Reading a nanobody interface one swap at a time: the DUF5615 domain-containing protein

At the centre of this site is a valine on a strand of the target, a greasy residue whose backbone is also open to hydrogen bonding. Around it lie more strand, two helices and a loop carrying two neighbouring aspartates. The target is a DUF5615 domain-containing protein from the DPANN group, and the binder is a nanobody, which meets it through its three variable loops, CDR1, CDR2 and CDR3. Every structure and every effect described here is computed from models of the interface; none is measured in the laboratory.

Target sequence: MPLKFLADENIAKSLVRALRQNGYDVKDIKEEKLIGISDKEVINKAKEQDRIIITHDKDFGNLLNYPLQSHCGVILIRYMNQSPSYIIPKLIPLLDTLKNKVKGSITIVTDDLVRIENLDNPK
Starting nanobody sequence: QVQLQESGGGLVQAGGSLRLSCAASGSISSFQKTGWYRQAPGKQRELVAHSYGKRYTTYADSVKGRFTISRDNAKNTVYLQMNSLKPEDTAVYYCNARRLTEYLRLKDYWGQGTQVTVSS

Folding the sequences together gives this model.
Amino acid sequence: MPLKFLADENIAKSLVRALRQNGYDVKDIKEEKLIGISDKEVINKAKEQDRIIITHDKDFGNLLNYPLQSHCGVILIRYMNQSPSYIIPKLIPLLDTLKNKVKGSITIVTDDLVRIENLDNPK
Amino acid sequence: QVQLQESGGGLVQAGGSLRLSCAASGSISSFQKTGWYRQAPGKQRELVAHSYGKRYTTYADSVKGRFTISRDNAKNTVYLQMNSLKPEDTAVYYCNARRLTEYLRLKDYWGQGTQVTVSS
Repeated sequence: MPLKFLADENIAKSLVRALRQNGYDVKDIKEEKLIGISDKEVINKAKEQDRIIITHDKDFGNLLNYPLQSHCGVILIRYMNQSPSYIIPKLIPLLDTLKNKVKGSITIVTDDLVRIENLDNPK
Repeated sequence: QVQLQESGGGLVQAGGSLRLSCAASGSISSFQKTGWYRQAPGKQRELVAHSYGKRYTTYADSVKGRFTISRDNAKNTVYLQMNSLKPEDTAVYYCNARRLTEYLRLKDYWGQGTQVTVSS
């Protein structure tokens, strides 16, 4: 099954397009006319749609530390260079490698490492 | 641990062609990036071409249209096809790969290099 994503409003259109071109099922908050909804509303929508959230917003990780079953996973993009032309070639092959490890996890992606926090083992 | 070994270098006349090979000790399908760099005497190492995954390829301006990076997953080998060679392409060519380790770190690996010499 291909991974399903919900792109937060801070995710560039070109990154959404590149993910789709690489076989991922992506819904975009901006295309859904949901700009300005709260983080909790984004989390609820992602859970309803069985989608992993992609975001630059580090606060999604903090919200996910408490409720074990409130979401289907979060990918937090933390590259030093935040331009889409830098992110796209690095993130997409990484997602292909990580596969289902990102489901139900907080995955933090940086230039030098990947951090996966399993939500089945609360902190 | 990944080991990379380049081959296919040599002496060629200007206008000629060479194909460099880079054999990997691990599966190249798991690499985040594969690439070729070169270093001429007295100069810094420079990018020639790299590919992230199967789709995102970049070439140095000096080689666009003449060089092509490719791969054969069955042979665990990365290639650099070099056409229309010029004396300015003379250098040691290095294979590079980047992989996510079992500890979730992104690590670069380098080959030992192969000499390419283009005579006029």

Residues are numbered sequentially along each chain as shown, not by an antibody scheme. The valine is the target's Val114. In the starting design, the binder's Leu104 (CDR3) pairs with it backbone to backbone and also covers the target's Ile116, while the binder's Leu100 lies against the same valine. The binder's Leu106 pairs with the target's Asp112, and its Arg105 rests on the target's Leu113. From CDR1, Gln32 reaches the target's Leu94 and Thr97. From CDR2, Tyr52, Arg55 and Tyr56 cover the target's helices. Each variant below is compared with the running best, which at first is this starting design.

Q: Two swaps come together: serine 30 to lysine in CDR1 and leucine 104 to tyrosine in CDR3. Ser30 only grazes the target's Thr97, while Leu104 holds Val114 and Ile116. What happens when the central leucine becomes a larger aromatic residue?

A: The pair is predicted to be neutral, and the running best stays as it is. Lys30 still only grazes Thr97. Tyr104 keeps the backbone pairing with Val114 and touches Leu98, Lys101 and Ile116 as well. Tyrosine is probably greasy enough to stand in for leucine here, though the wider contact brings no predicted gain.

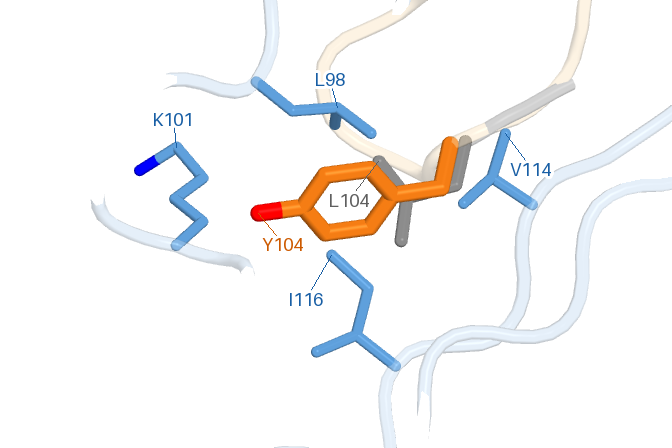
Close-up of leucine 104 to tyrosine, with the old side chain in gray, the new one in orange and the target's Leu98, Lys101, Val114 and Ile116 in blue. The close-ups each come from a single predicted structure, whose polar contacts are dashed; the text goes by what most predictions agree on, which may be fewer bonds.

Q: In CDR2, lysine 54 goes to serine and arginine 55 to glycine. Lys54 has no lasting contact with the target. Arg55 hydrogen-bonds to the backbone of the target's Gln21 and to Asn22, and lies against Asn22. Can the loop do without these side chains?

A: This variant is predicted to be strongly deleterious, and it is set aside. The model no longer places the binder with confidence, so no new contacts can be read. Glycine has no side chain to replace arginine's hydrogen bonds, which is a likely reason, although the two swaps are not tested apart.

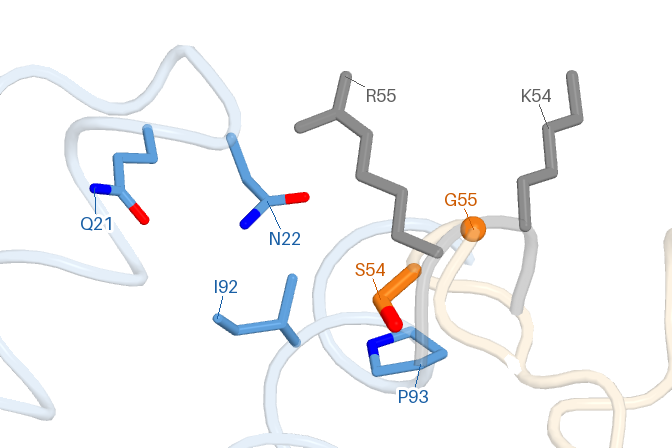
Close-up of lysine 54 to serine and arginine 55 to glycine, laid onto the earlier design's pose, with the target's Gln21, Asn22, Ile92 and Pro93.

Q: Tyrosine 56 (CDR2) goes to phenylalanine and leucine 106 (CDR3) to phenylalanine. Tyr56 hydrogen-bonds to the target's Asn22 and covers Ile88, Pro89 and Ile92. Leu106 pairs with Asp112 through its backbone and lies against it. How do two phenylalanines compare?

A: The pair is predicted to bind better and becomes the running best. Phe56 gives up the bond to Asn22 but still covers Ile88 and Pro89. Phe106 keeps its backbone pairing and now spreads over Leu94, Asp111, Asp112, Leu113 and Val114. The larger aromatic surface at 106 may account for the gain, but the credit cannot be divided between the swaps.

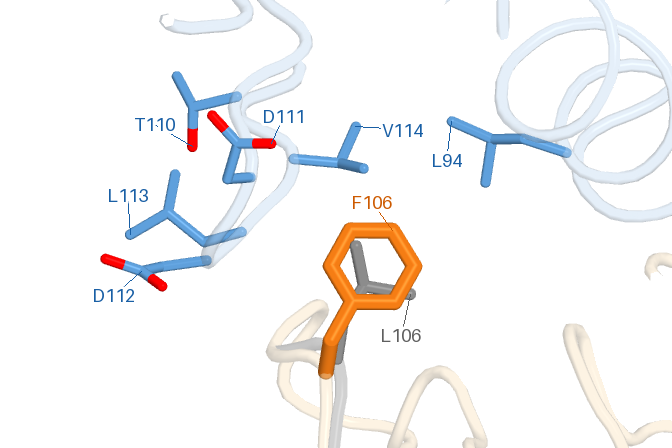
Close-up of leucine 106 to phenylalanine, with the target's Leu94, Thr110, Asp111, Asp112, Leu113 and Val114.

Q: Starting from that design, glutamine 32 goes to leucine and phenylalanine 106 to valine. Gln32 hydrogen-bonds to the backbone of the target's Leu94 and to Thr97, and Phe106 has the broad contact just described. Do smaller or greasier side chains serve as well?

A: Computed binding goes down sharply, and the running best is kept. The binder's placement becomes uncertain, leaving no contacts to interpret. Leucine cannot make glutamine's hydrogen bonds and valine is much smaller than phenylalanine; either loss, or both, could be responsible.

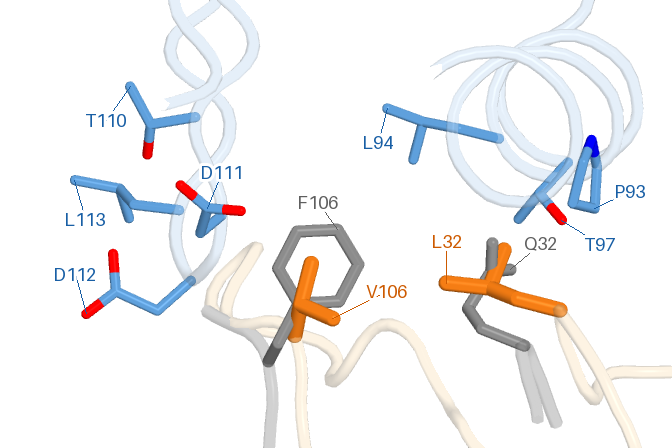
Close-up of glutamine 32 to leucine and phenylalanine 106 to valine, with the target's Pro93, Leu94, Thr97, Thr110, Asp111, Asp112 and Leu113.

Q: Arginine 55 goes to leucine and arginine 105 to isoleucine. In the running best, Arg55 hydrogen-bonds to the target's Asn22 and lies against it, while Arg105 rests on Leu113. Can greasy side chains replace both arginines?

A: The variant is predicted to be deleterious, by a plain margin rather than a large one, and is not carried forward. Leu55 has only a passing touch on Asn22, and Ile105 has the same on Asp112 and Leu113. Leucine cannot hydrogen-bond to the polar Asn22, a probable part of the loss, but the share of each swap is unknown.

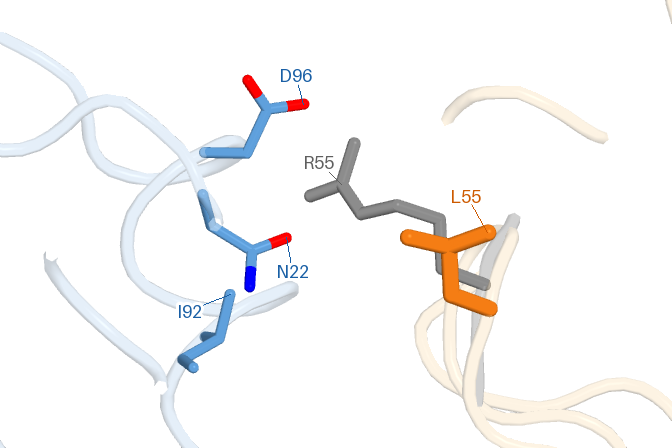
Close-up of arginine 55 to leucine, with the target's Asn22, Ile92 and Asp96.

Q: Arginine 55 now goes to threonine, and phenylalanine 106 to glutamate. The old residues hold Asn22 on one side of the site and the stretch from Asp111 to Val114, plus Leu94, on the other. What do a short polar residue and an acidic one do there?

A: A large loss is predicted, and the running best stands. No dependable arrangement of the complex emerges. A negative charge beside the target's Asp111 and Asp112 is expected to be unfavorable, and threonine is much shorter than arginine, but the pair does not show which matters more.

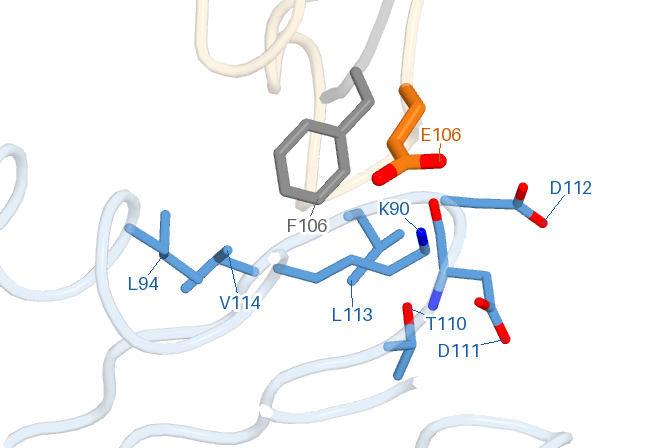
Close-up of phenylalanine 106 to glutamate, laid onto the earlier design's pose, with the target's Lys90, Leu94, Thr110, Asp111, Asp112, Leu113 and Val114.

Q: Two CDR3 swaps follow: arginine 98 to leucine and leucine 104 to aspartate. Arg98 hydrogen-bonds to the backbone of the target's Asp111, and Leu104 sits on Val114 and Ile116. Is a charge acceptable against the strand?

A: It is predicted to bind far worse in this combination, so nothing is carried forward. The modelled position of the binder cannot be trusted. Aspartate puts a charge where leucine met two greasy residues, a likely cause, though the swap at 98 may also contribute.

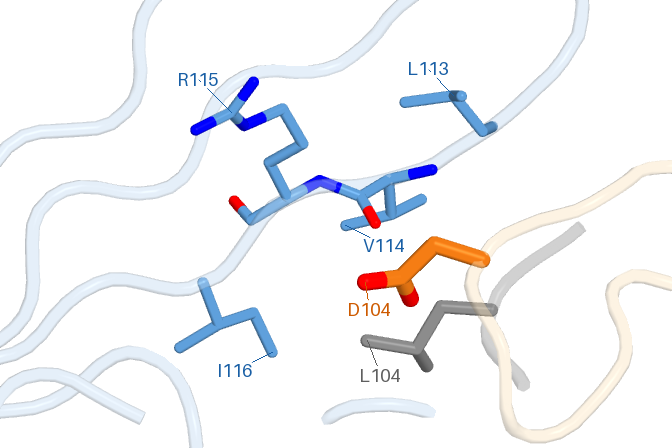
Close-up of leucine 104 to aspartate, laid onto the earlier design's pose, with the target's Leu113, Val114, Arg115 and Ile116.

Q: A single swap takes phenylalanine 56 to leucine. Phe56 lies against the target's Ile88 and Pro89. Is a greasy side chain enough, or does the aromatic ring matter?

A: This variant is predicted to be very harmful, and Phe56 stays. The interface is no longer modelled reliably. With only one change made, the loss belongs to this swap; leucine is still greasy, so the missing aromatic ring is the likely reason.

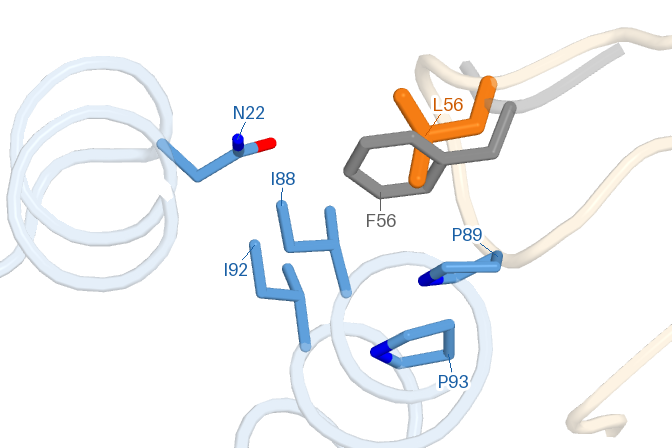
Close-up of phenylalanine 56 to leucine, with the target's Asn22, Ile88, Pro89, Ile92 and Pro93.

Q: Arginine 98 goes to asparagine and tyrosine 103 to glutamate, both in CDR3. Arg98 hydrogen-bonds to the backbone of Asp111, while Tyr103 has no lasting contact with the target. What does giving up that bond do?

A: The pair is predicted to be beneficial and becomes the new running best. Neither Asn98 nor Glu103 settles into contact with the target, so one hydrogen bond is lost and nothing visible replaces it. The contacts do not explain the gain, and the two swaps cannot be separated.

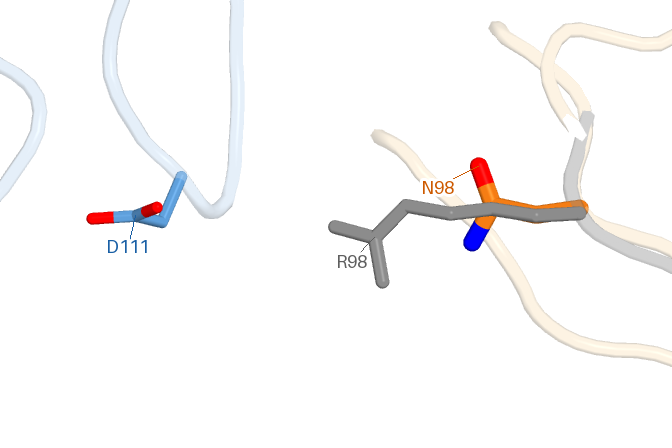
Close-up of arginine 98 to asparagine, with the target's Asp111.

Q: Glutamine 32 alone goes to aspartate. Gln32 hydrogen-bonds to the backbone of Leu94 and to Thr97. Does another polar side chain do the same work?

A: Computed binding falls a long way, and Gln32 remains. Asp32 merely brushes Thr97, and elsewhere the binder's Tyr52 loses its hydrogen bond to the target's Lys90 and Phe106 its contact with Asp111. Aspartate is shorter than glutamine and negatively charged, so it is probably a poor substitute for glutamine's two hydrogen bonds.

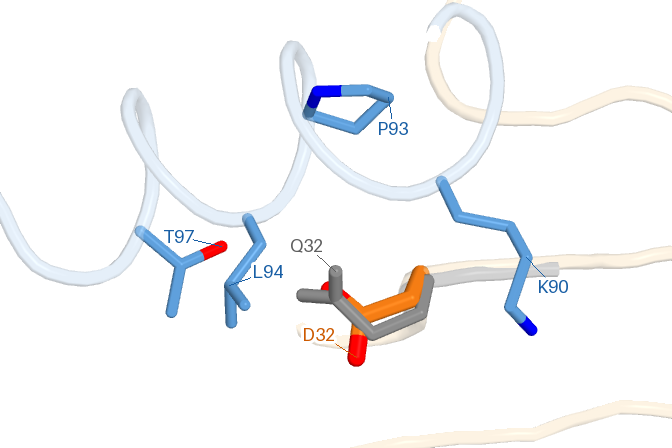
Close-up of glutamine 32 to aspartate, with the target's Lys90, Pro93, Leu94 and Thr97.

Q: Leucine 100 alone goes to glycine. In the running best, this CDR3 leucine touches the target's Leu94, Leu98 and Val114 only lightly. Is so slight a contact worth anything?

A: Removing it is predicted to be strongly deleterious, and the leucine is kept. The complex loses its well-defined model. Glycine takes away the whole greasy side chain; it is also more flexible, and this may unsettle the loop. The light contacts alone would not suggest so large an effect.

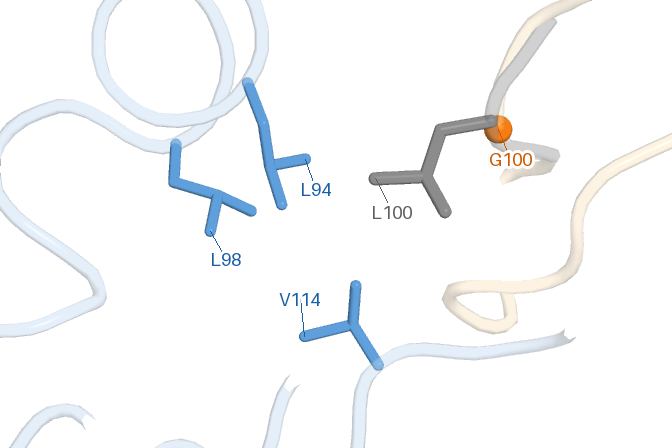
Close-up of leucine 100 to glycine, laid onto the earlier design's pose, with the target's Leu94, Leu98 and Val114.

Q: Tyrosine 52 (CDR2) goes to serine, and leucine 104 again goes to aspartate. Tyr52 lies against the target's Pro89 and Lys90 and hydrogen-bonds to Lys90; Leu104 keeps its place on Val114 and Ile116. Does aspartate fare differently with a new partner?

A: The predicted loss is again large, and the running best is unchanged. The model gives no trustworthy contacts. Aspartate 104 is now part of two heavy losses with different partners, which fits a charge being unwelcome against greasy residues, but it is never tested alone.

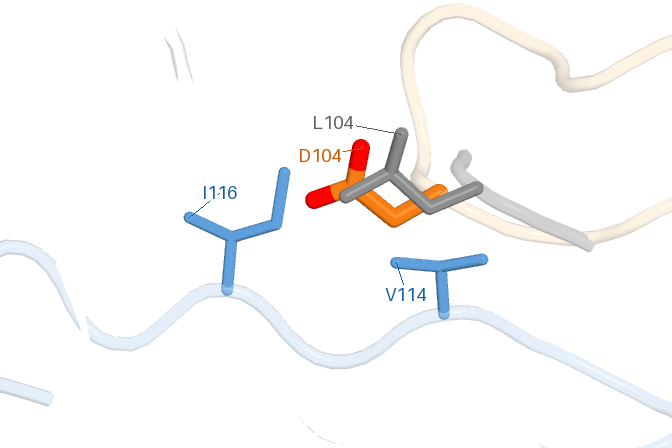
Close-up of leucine 104 to aspartate, with the target's Val114 and Ile116.

Q: Leucine 104 goes to isoleucine and phenylalanine 106 to glutamate. Both old residues pair with the target through their backbones, at Val114 and Asp112, and both make side-chain contacts. Which way does this mix of a mild and a drastic swap go?

A: It is predicted to be severely harmful and is dropped. Once more the binder cannot be placed with confidence. The glutamate, close to two target aspartates, is the more likely culprit, since isoleucine is as greasy as leucine; isoleucine's own effect remains unknown.

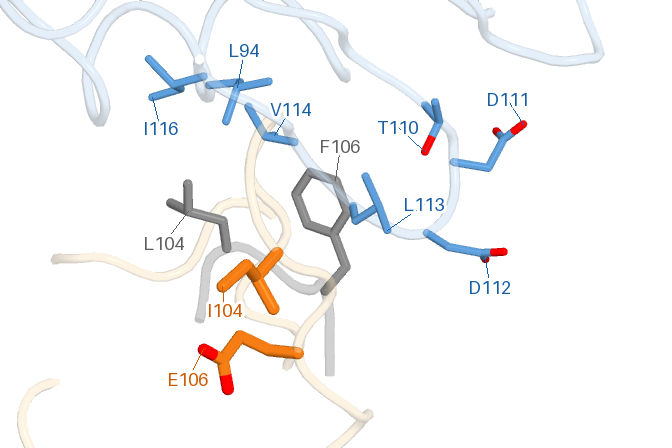
Close-up of leucine 104 to isoleucine and phenylalanine 106 to glutamate, laid onto the earlier design's pose, with the target's Leu94, Thr110, Asp111, Asp112, Leu113, Val114 and Ile116.

Q: Tyrosine 52 alone goes to glutamine. The tyrosine covers Pro89 and Lys90 and hydrogen-bonds to Lys90. What does a smaller, non-aromatic polar residue do here?

A: The swap is predicted to be helpful, and it joins the running best. Gln52 still lies against Pro89 but gives up both contacts with Lys90. Because the swap is made alone, the gain is its own, yet the contacts shrink and do not show where it comes from.

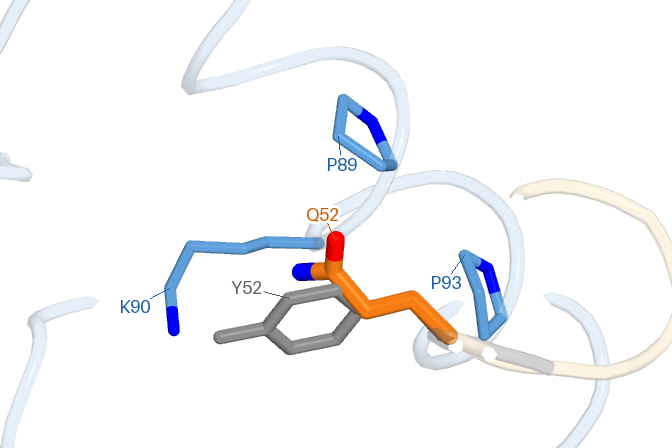
Close-up of tyrosine 52 to glutamine, with the target's Pro89, Lys90 and Pro93.

Q: Serine 30 goes to glycine and leucine 100 to phenylalanine. Ser30 grazes Thr97, and Leu100 lies against Val114. Is there room for a bigger greasy residue at 100?

A: The pair is predicted to bind much worse, and the running best holds. The modelled interface falls apart, leaving nothing to compare. Phenylalanine may be too bulky for leucine's place, but the glycine in CDR1 could also play a part.

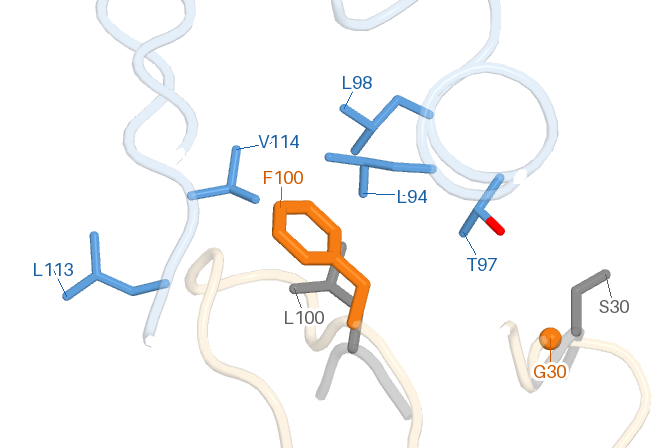
Close-up of serine 30 to glycine and leucine 100 to phenylalanine, laid onto the earlier design's pose, with the target's Leu94, Thr97, Leu98, Leu113 and Val114.

Q: Arginine 55 and arginine 105 both go to proline. The first hydrogen-bonds to Asn22 and lies against it; the second rests on Leu113. How do the two loops take a rigid residue?

A: A heavy predicted loss follows, and both arginines stay. No confident contacts remain. Proline restricts the backbone and cannot supply arginine's hydrogen bond to Asn22, so either effect may be at work, at either position.

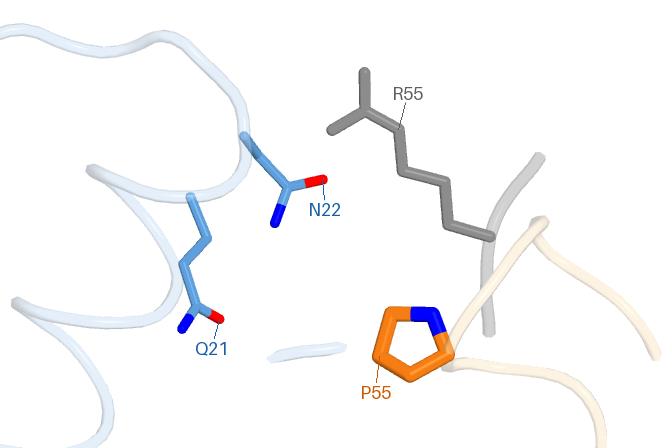
Close-up of arginine 55 to proline, laid onto the earlier design's pose, with the target's Gln21 and Asn22.

Q: Phenylalanine 56 returns to the starting tyrosine, while phenylalanine 106 goes to arginine. Phe56 now covers Ile88, Pro89, Ile92 and Pro93, and Phe106 spans Leu94 and Asp111 to Val114. Might a positive charge suit the two aspartates?

A: The variant is predicted to be strongly deleterious and goes no further. The pose is lost in the model. Any attraction between arginine and the aspartates evidently does not rescue the pair; the loss of phenylalanine's greasy aromatic surface is a plausible reason, with the share of Tyr56 unknown.

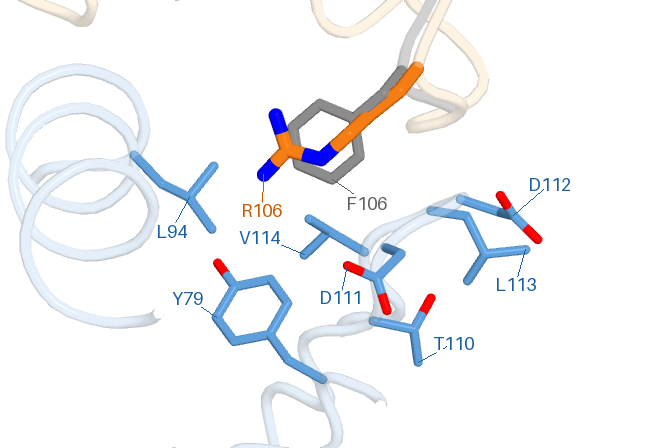
Close-up of phenylalanine 106 to arginine, with the target's Tyr79, Leu94, Thr110, Asp111, Asp112, Leu113 and Val114.

Q: Glutamine 32 alone goes to phenylalanine. The glutamine hydrogen-bonds to the backbone of Leu94 and to Thr97, and also lies against Leu94. Can greasy contact make up for the bonds?

A: Computed binding drops steeply, and Gln32 is retained. Phe32 does lie against Pro93 and Leu94, but both hydrogen bonds are gone. Their loss is the likely reason, since the greasy contact is still there.

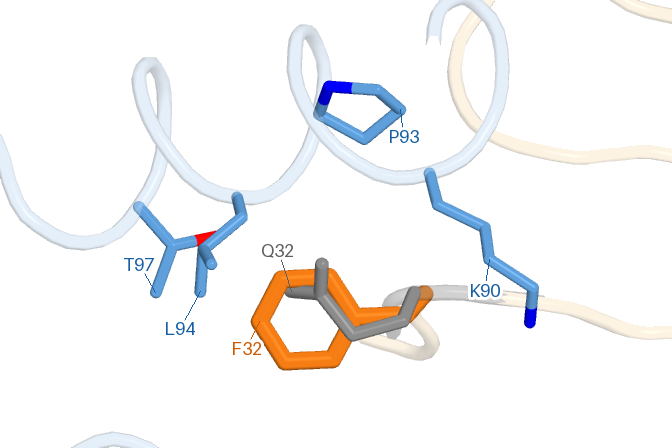
Close-up of glutamine 32 to phenylalanine, with the target's Lys90, Pro93, Leu94 and Thr97.

The overall best is therefore the design reached with glutamine 52. It differs from the start by Gln52, Phe56, Asn98, Glu103 and Phe106, and is predicted to bind far better than the starting design.

Final nanobody sequence: QVQLQESGGGLVQAGGSLRLSCAASGSISSFQKTGWYRQAPGKQRELVAHSQGKRFTTYADSVKGRFTISRDNAKNTVYLQMNSLKPEDTAVYYCNANRLTEELRFKDYWGQGTQVTVSS

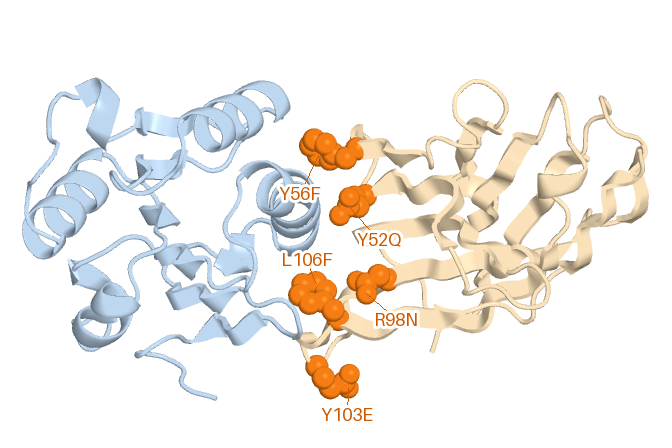
The whole final complex, with the target in pale blue, the binder in pale orange and the side chains that differ from the start as orange spheres.

What does this target want from a binder? Against the strand at Val114 and Ile116, the predictions favor a greasy residue at binder position 104: leucine serves, tyrosine appears tolerated, and aspartate appears only in heavy losses, always with a partner. At 106, next to the target's Asp111, Asp112 and Leu113, they favor phenylalanine; valine, glutamate and arginine all sit in failing pairs, so a charge of either sign looks risky. Leucine suits 100, where glycine alone is costly and phenylalanine is doubtful.

On the helices, position 32 calls for glutamine, which bonds to the backbone of Leu94 and to Thr97; aspartate and phenylalanine each fail alone, and leucine fails in a pair. Position 56 favors an aromatic residue over Ile88 and Pro89, with phenylalanine in the best design and leucine clearly costly. Arginine is the safest choice at 55, facing Asn22, since glycine, leucine, threonine and proline all appear in losing pairs. Arginine 105 is also best left alone, on thinner evidence.

Positions 52, 98 and 103 leave more freedom. There the predictions favor glutamine, asparagine and glutamate, even though contacts are lost, a reminder that counting contacts does not always foretell the computed result.